Client: The site has a tyrosine that meets a leucine, an arginine and a phenylalanine of my two-helix, 65-residue minibinder. The target is a SET domain-containing protein from Bacteroidota.

Target: MPHKKLLEELQTETYVTLKGSPIHGIGVFAIMNIPKGTRNIFSKGMGEWIKVPISEVENLPEHSRSLIETYCLFDEENYFVPEYGFKMIDPVIYLNHSSTPNIISINDGEEFEAIVDILPGQELLINYGSIVDGMEGYNDFV

Starting binder: SELEILQEQLKIVEKSIRETIEKIKRYAEEGKDDSPHKIFTALHKLALSQRFAEYLEKKIEKVLQ

Backbone model:
Amino acid sequence: MPHKKLLEELQTETYVTLKGSPIHGIGVFAIMNIPKGTRNIFSKGMGEWIKVPISEVENLPEHSRSLIETYCLFDEENYFVPEYGFKMIDPVIYLNHSSTPNIISINDGEEFEAIVDILPGQELLINYGSIVDGMEGYNDFV
Amino acid sequence: SELEILQEQLKIVEKSIRETIEKIKRYAEEGKDDSPHKIFTALHKLALSQRFAEYLEKKIEKVLQ
């Protein structure tokens, strides 16, 4: 069951990448459409290693296959791939601020939800005040 | 004044940072089955709060120029 979920993640649910941001430093950018209400954008934590047969790795998109072949342990039959895939780089810490965000925090940073449709190439932005107790109405107009 | 408002906002964020650090220490000391998840979640809050403090500090510097 976990290895089937991992393959689905690698096929259809890798939503973001990091790149230089015109706003500040490094930003988080959509690489596919992220419909309003999507929550499984980032990792919720660390996982175990999952055995994935070499033949199944060969059928993954090139970017996923390259990560596995570069960083994962393997034996004669399998690669050993992180349970949650490569979201463990933790793109969350690179989210930039906006007073008009397209992402909100759920449960104090446990999950993050798209609050509008986010198109490929658009930067993911959060209101930093929304994560900080006592700043829930923060606006940049000060 | 704008400066006074920004300085008060920074104090609020700094307080939240300190409280979040104390939560992380408590979760680590407790060592419950869900402590790694709670620590990971709190690290998200901590990282974004620290970036907010930096953002506010830059705004304060600009006002003082």

Consultant: That is target Tyr128. All structures and outcomes here are model predictions, untested by experiment. Each step mutates the baseline, the best binder so far.

Client: Is Leu43His better, worse or a tie?

Consultant: Better, by prediction, so it enters the baseline. The leucine on helix 2 has no steady partner, whereas histidine rests against target Trp49, plausibly favoring ring-to-ring contact. Helix 1 also reaches target Leu73 and Phe80.

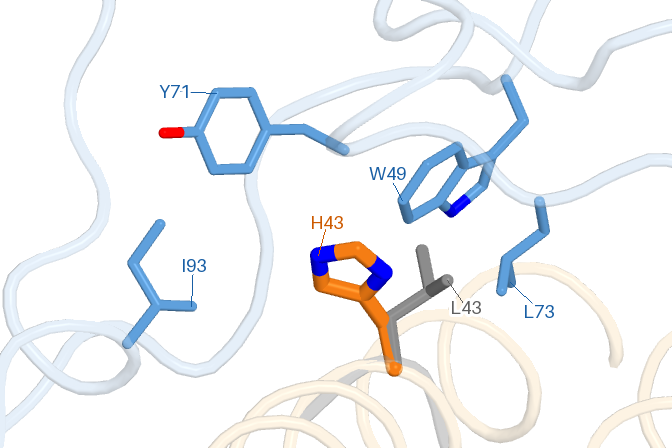
Leu43His near target Trp49, Tyr71 and Leu73, with the old side chain gray, the new one orange and target residues blue. Each close-up shows one of several predicted models, with close polar atoms joined by dashes; the description keeps to bonds found in a majority of the models.

Client: Which way does binding move with Glu2Pro + Pro36Leu + Leu48Ser?

Consultant: Sharply downward in the model, with no reliable placement of the binder. Small, polar serine may fail to replace Leu48 against target Phe112, but the mutations beside target Phe141 and Trp49 could also contribute.

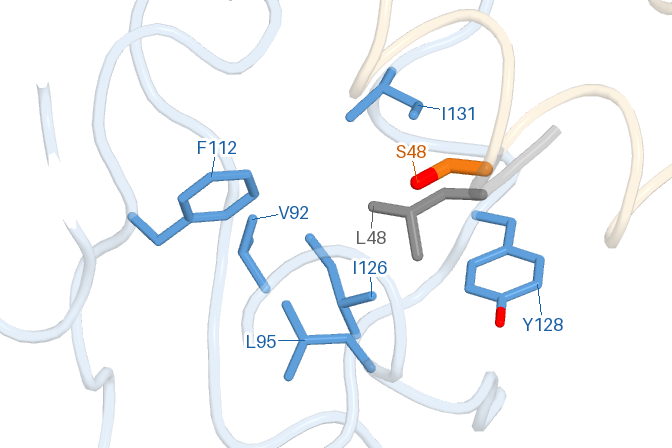
Leu48Ser near target Val92, Phe112 and Tyr128.

Client: How is binding affected by Ala28Leu + Phe40Gln + Thr41Val + Tyr55Leu?

Consultant: Positively, in the prediction, and all four carry forward. Gln40 trades phenylalanine's broad contact for a hydrogen bond to the target's Gly45 backbone. Leu28 offers target Phe80 more hydrocarbon, and Val41 stays against target Gly109 and Glu110. Leu55 keeps target His97 but gives up the bond to Asp140. No single mutation can take the credit.

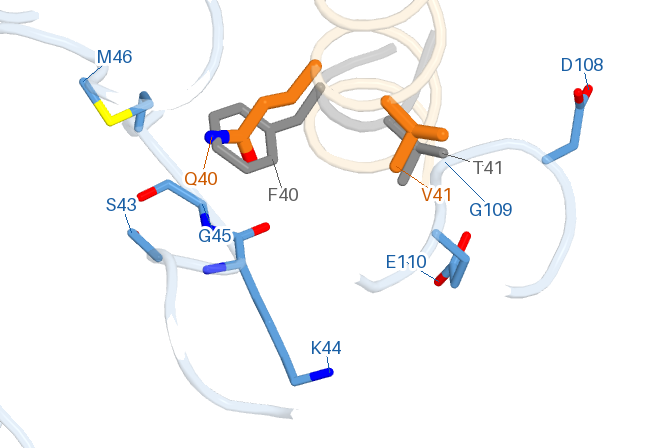
Phe40Gln and Thr41Val near target Gly45, Met46, Gly109 and Glu110.

Client: Is Leu48Tyr an upgrade or a downgrade?

Consultant: A large predicted downgrade, leaving no dependable binding pose. Leu48 lies against target Ile93 and Ile131, and this nonpolar patch probably cannot accommodate a rigid ring tipped with a hydroxyl.

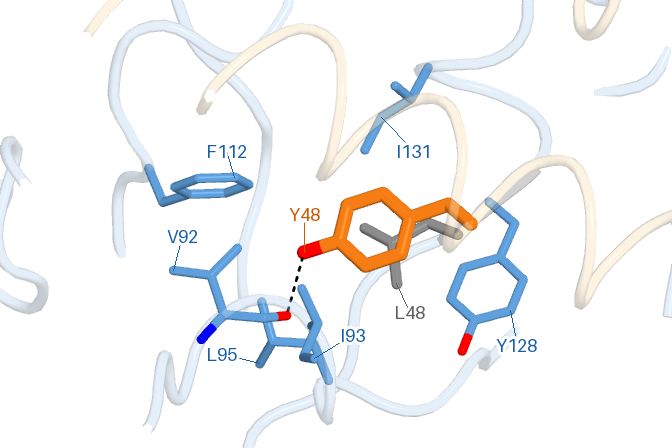
Leu48Tyr near target Ile93, Phe112 and Ile131.

Client: Should I avoid Leu28Ala + Gln40Phe + Val41Ile + Arg51Lys?

Consultant: As a set, yes: predicted binding drops. Ala28 loses target Phe80, Phe40 forfeits the bond to target Gly45, and Ile41 keeps valine's partners. Lys51 still bonds to target Tyr128 and the Ile93 and Leu95 backbone, but releases Tyr94 and Asn96. Any of these losses might matter.

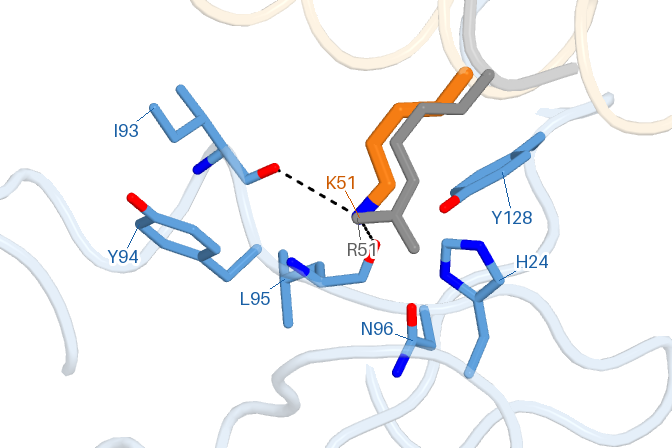
Arg51Lys near target Ile93, Leu95, Asn96 and Tyr128.

Client: How would you rate Leu48Lys + Arg51Met + Phe52Leu?

Consultant: Far worse, as modelled. Met51 still touches target Tyr128 but cannot make arginine's hydrogen bonds. Lys48 bonds to the nearby target backbone instead, likely paying to bury a charge among nonpolar side chains. Leu52 loses the phenylalanine's contact with target Gly129.

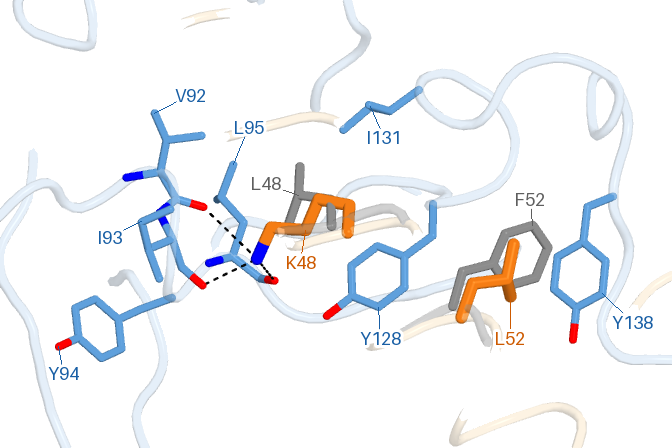
Leu48Lys and Phe52Leu near target Val92, Ile93, Tyr128 and Tyr138.

Client: In which direction does His37Asp + Leu48Met + Arg51Ile take binding?

Consultant: Downward, by prediction. Asp37 drops histidine's bonds to target Glu110 and the Lys44 backbone. Ile51 touches target His24 and Tyr128 without hydrogen bonding, and Met48 shifts from target Ile93 toward Leu95 and Tyr128. The added nonpolar contact apparently cannot replace the polar anchors.

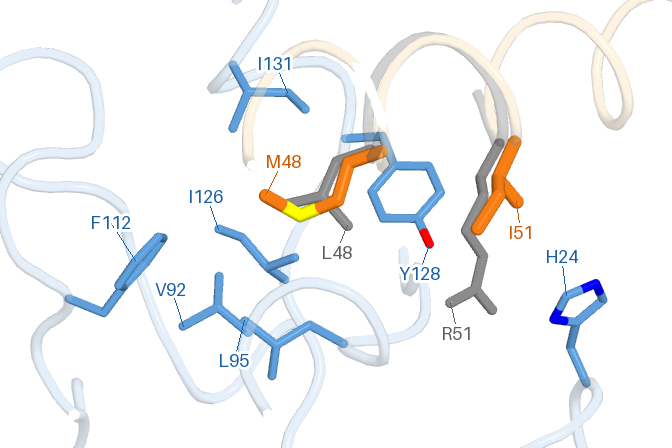
Arg51Ile and Leu48Met near target His24, Leu95 and Tyr128.

Client: What does Ile5Ala + Lys45Val + Leu55Met do to binding?

Consultant: It is expected to weaken it. Ala5 no longer reaches target Val142, and uncharged Val45 gives up the salt bridge to target Asp108. Met55 adds target Phe141 to its His97 contact, which seems too little compensation.

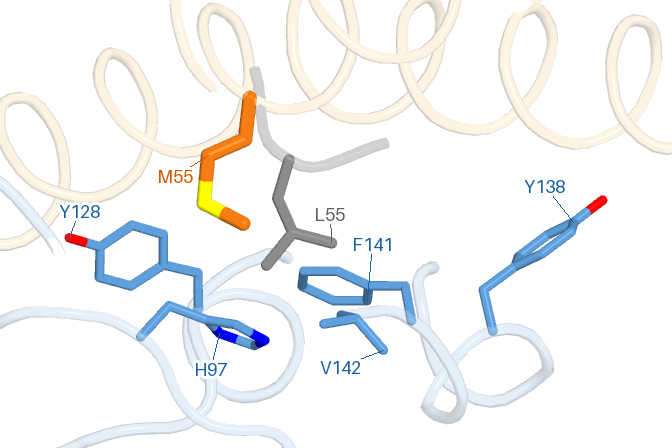
Leu55Met near target His97, Tyr138 and Phe141.

Client: Upgrade or downgrade for Gln9Asn + Leu28Ala + Leu55Phe?

Consultant: A predicted downgrade. The shorter Asn9 keeps target Met135 but loses Tyr138, which Phe55 picks up. Ala28 still touches target Phe80, with less surface to offer. Binder His37 also loses its bond to the target's Lys44 backbone, so the cause is hard to place.

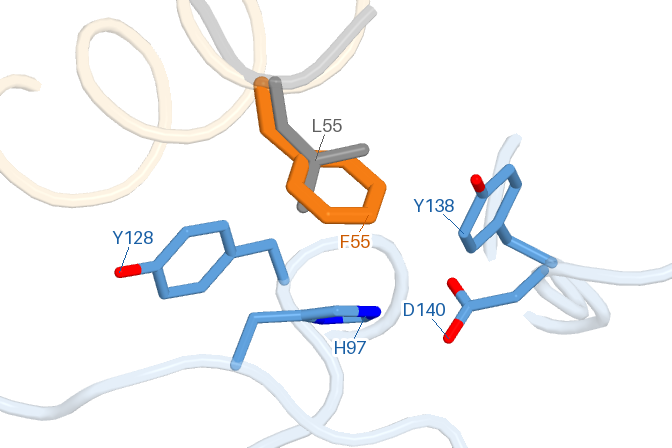
Leu55Phe near target His97, Tyr128 and Tyr138.

Client: Should I steer clear of Gln9Asn + Ser16Asp + His37Phe + Leu55Phe?

Consultant: Yes, computed binding falls. Asn9 and Phe55 behave as before. Asp16 touches target Val132 but brings a negative charge near Asp133. Phe37 lies against target Lys44 and Glu110, yet its ring lacks the nitrogens histidine uses to bond with them.

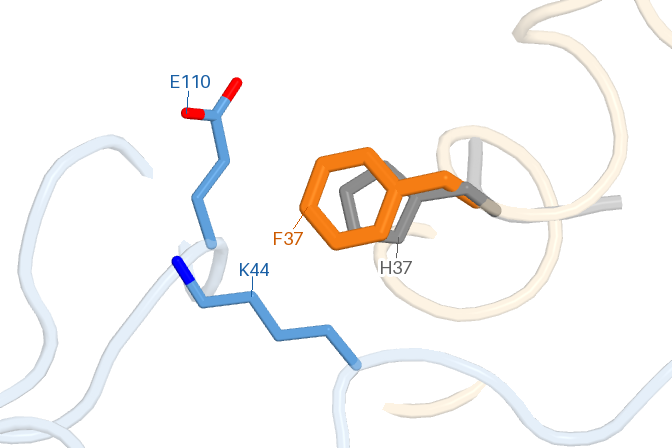
His37Phe near target Lys44 and Glu110.

Client: Better, worse or a tie for Pro36Ala + His44Arg + Arg51Lys?

Consultant: Better in the model, and this becomes the baseline. Arg44 turns histidine's hydrogen bond with target Asp90 into a salt bridge and bonds to the target's Ser43 backbone. Ala36 has the backbone NH that proline lacks, and gains a backbone bond to target Trp49. Lys51 keeps bonds to target Leu95, Asn96 and Tyr128. Lysine there also appears in a losing set, so its own effect is unresolved.

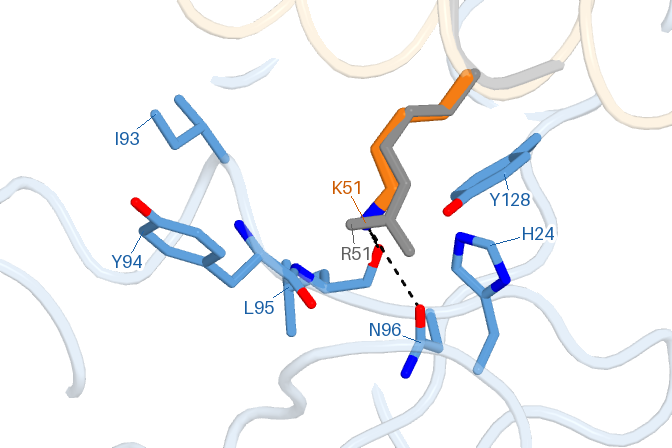
Arg51Lys near target Leu95, Asn96 and Tyr128.

Client: Does binding go up or down with Gln40Trp + His43Ile + Leu46Arg?

Consultant: Down, according to the prediction. Trp40 reaches target Asp90 but loses the bond to target Gly45. Ile43 abandons histidine's contacts with target Trp49, Tyr71 and Leu73, and Arg46 leaves Leu73 too. That aromatic and aliphatic patch probably ends up poorly covered.

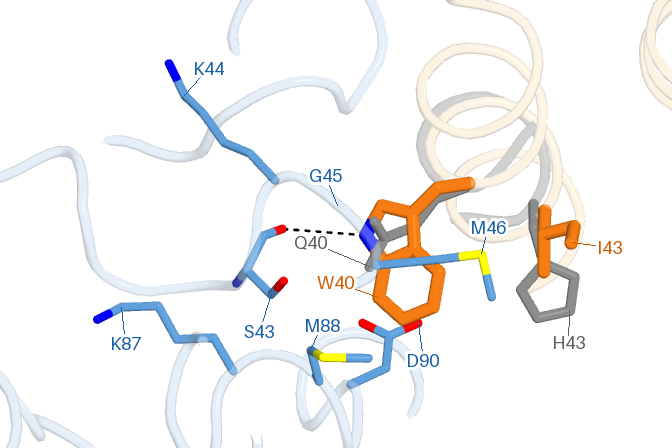
Gln40Trp and His43Ile, with target Gly45, Met46 and Asp90.

Client: How does binding respond to Phe52His + Leu56Ala + Lys58Phe?

Consultant: Negatively, as computed. The more polar His52 keeps target Tyr128 and Val132 but loses Gly129, Met135 and Tyr138. Ala56 also leaves Tyr138, and both mutated residues turn to target Phe141. Phe58 finds no lasting partner. Thinner hydrophobic packing is the likely cost.

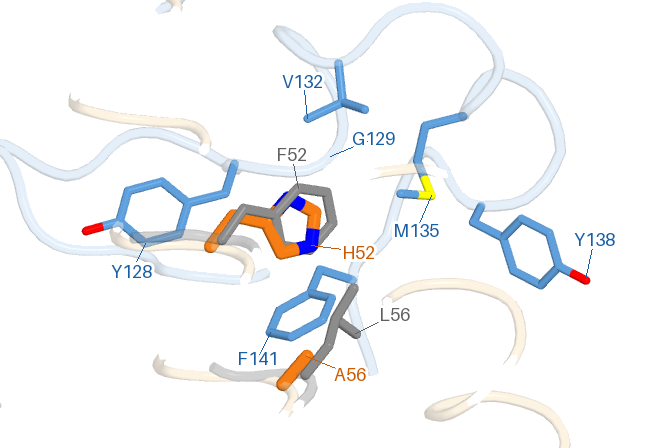
Phe52His and Leu56Ala near target Tyr128, Met135, Tyr138 and Phe141.

Client: Would Ala36Gly + Leu48Phe + Leu56Gln be an upgrade or a downgrade?

Consultant: A steep downgrade, by prediction. Phe48 reaches further, to target Val92, Leu95 and Phe112 among others, but binder Lys51 loses its bonds to Leu95 and Asn96, which suggests crowding. Gln56 leaves target Tyr138, and Gly36, which may loosen the helix, moves its backbone bond to target Glu48.

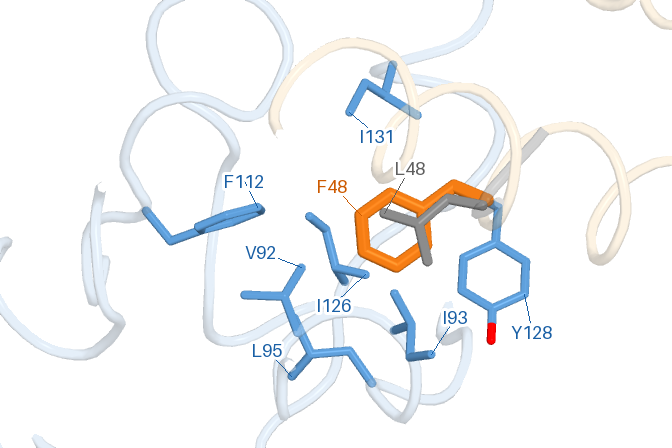
Leu48Phe near target Val92, Leu95, Phe112 and Tyr128.

Client: Is Glu29Lys + Phe52Leu + Leu56Phe one to avoid?

Consultant: Yes, modelled binding declines. Lys29 only grazes target Asp75. Leu52 again loses target Gly129, and Phe56 adds target Met135 while binder Gln9 loses Tyr138. Moving the ring one helical turn along does not seem to replace its fit at position 52.

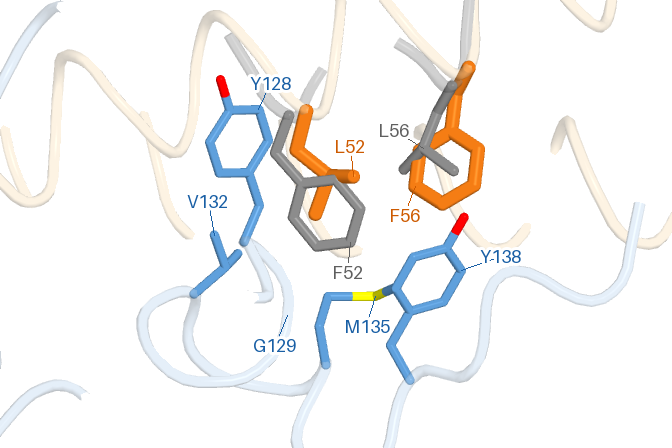
Phe52Leu and Leu56Phe near target Gly129, Met135 and Tyr138.

Client: What is the verdict on Glu2Lys + Tyr27Trp + Ser49Ala?

Consultant: Predicted to be better, so all three join the baseline. Their own contacts do not explain it: Lys2 stays on target Val142, Trp27 has no steady partner, and Ala49 just brushes target Ile131 and Val132. Elsewhere, binder Lys25 bonds to the target's Phe74 backbone and binder Leu28 reaches target Trp49, while binder Ala36 loses its bond there.

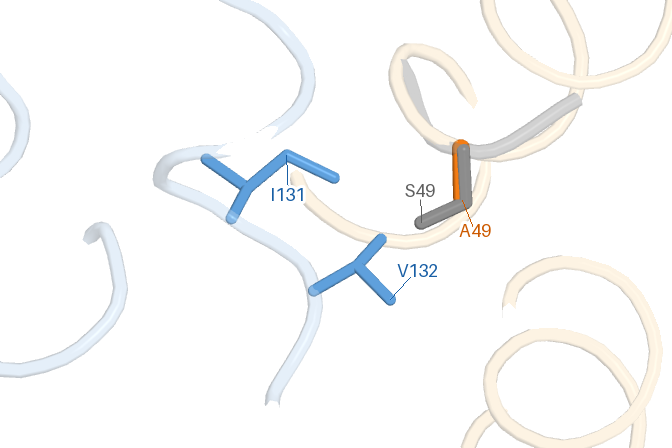
Ser49Ala near target Ile131 and Val132.

Client: Where does Arg44Trp + Lys45Tyr + Lys51Thr send binding?

Consultant: Far downward in the prediction, and no convincing complex forms. The mutations remove the charges that pair with target Asp90 and Asp108, and threonine is probably too short to reach the target's Leu95 backbone. The new rings may also crowd the interface.

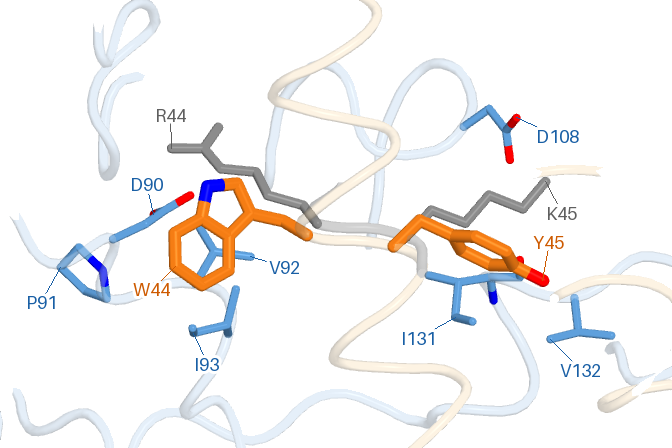
Arg44Trp and Lys45Tyr laid onto the baseline pose, near target Asp90, Val92 and Asp108.

Client: What is the effect of Arg44Tyr + Leu48Met + Phe52Trp?

Consultant: Strongly negative, as modelled. Tyr44 hydrogen bonds to target Asp90 but sacrifices the salt bridge and the bond to target Ser43. Met48 spreads toward target Leu95 and Ile126, and Trp52 keeps phenylalanine's partners. Three changed neighbors may overfill the center, despite the extra contacts.

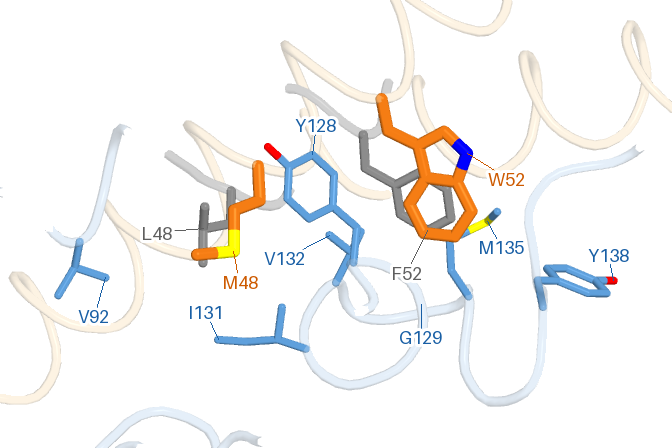
Phe52Trp and Leu48Met near target Tyr128, Ile131, Met135 and Tyr138.

Client: And Ser16Asn + Arg44Ser + Lys51Arg, upgrade or downgrade?

Consultant: A downgrade, by prediction. Asn16 stays on target Val132. Ser44 bonds to target Asp90 without a complementary charge, a plausible cost. Arg51 bonds to the target's Ile93 backbone in place of Leu95 and Tyr128, so it does not recover its earlier network.

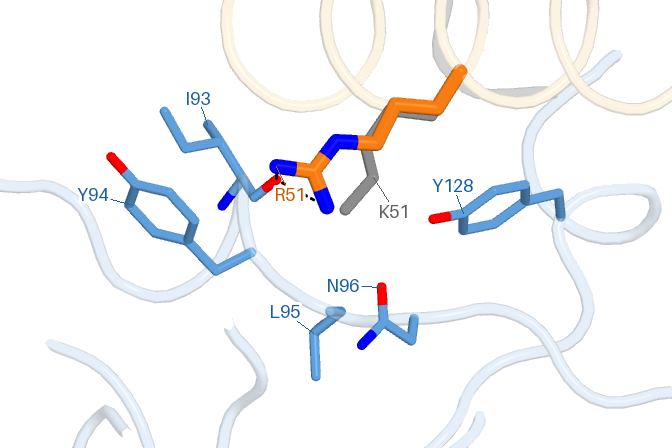
Lys51Arg near target Ile93, Leu95 and Tyr128.

Client: Which design is best overall?

Consultant: The baseline combining Glu2Lys + Tyr27Trp + Ala28Leu + Pro36Ala + Phe40Gln + Thr41Val + Leu43His + His44Arg + Ser49Ala + Arg51Lys + Tyr55Leu. It is predicted to bind far better than the start, with a confidently modelled interface.

Final binder: SKLEILQEQLKIVEKSIRETIEKIKRWLEEGKDDSAHKIQVAHRKLALAQKFAELLEKKIEKVLQ

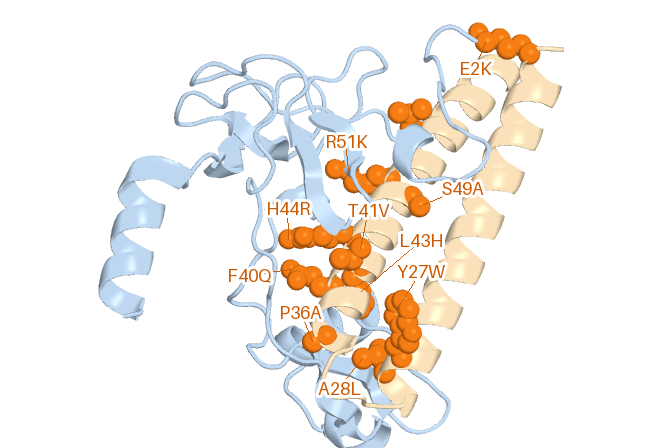
The final complex, with the target pale blue, the binder pale orange and side chains that differ from the start as orange spheres.

Client: So what does this target want from a binder?

Consultant: The predictions favor a helix 2 with a snug hydrophobic center and polar anchors around it. Binder Leu48 sits by target Ile131, Phe52 lies among target Tyr128, Val132, Met135 and Tyr138, and leucines 55 and 56 cover target His97 and Tyr138.

Among the anchors, they favor Arg44 and Lys45 opposite target Asp90 and Asp108, and a long hydrogen-bond donor at 51, lysine or arginine, for target Tyr128 and the backbone around Leu95. Binder His37 bonds to target Glu110, Gln40 to the target's Gly45 backbone, and His43 covers target Trp49 and Leu73. Helix 1 supports this with Ile5, Gln9 and Leu28 on target Val142, Met135 and Phe80, respectively.

They disfavor aromatic or polar replacements at 48, swapping out Phe52, removing the positive charges at 44, 45 and 51, and placing an acid near target Asp133. Only Leu43His and Leu48Tyr appear alone, so the other preferences are inferred from combinations.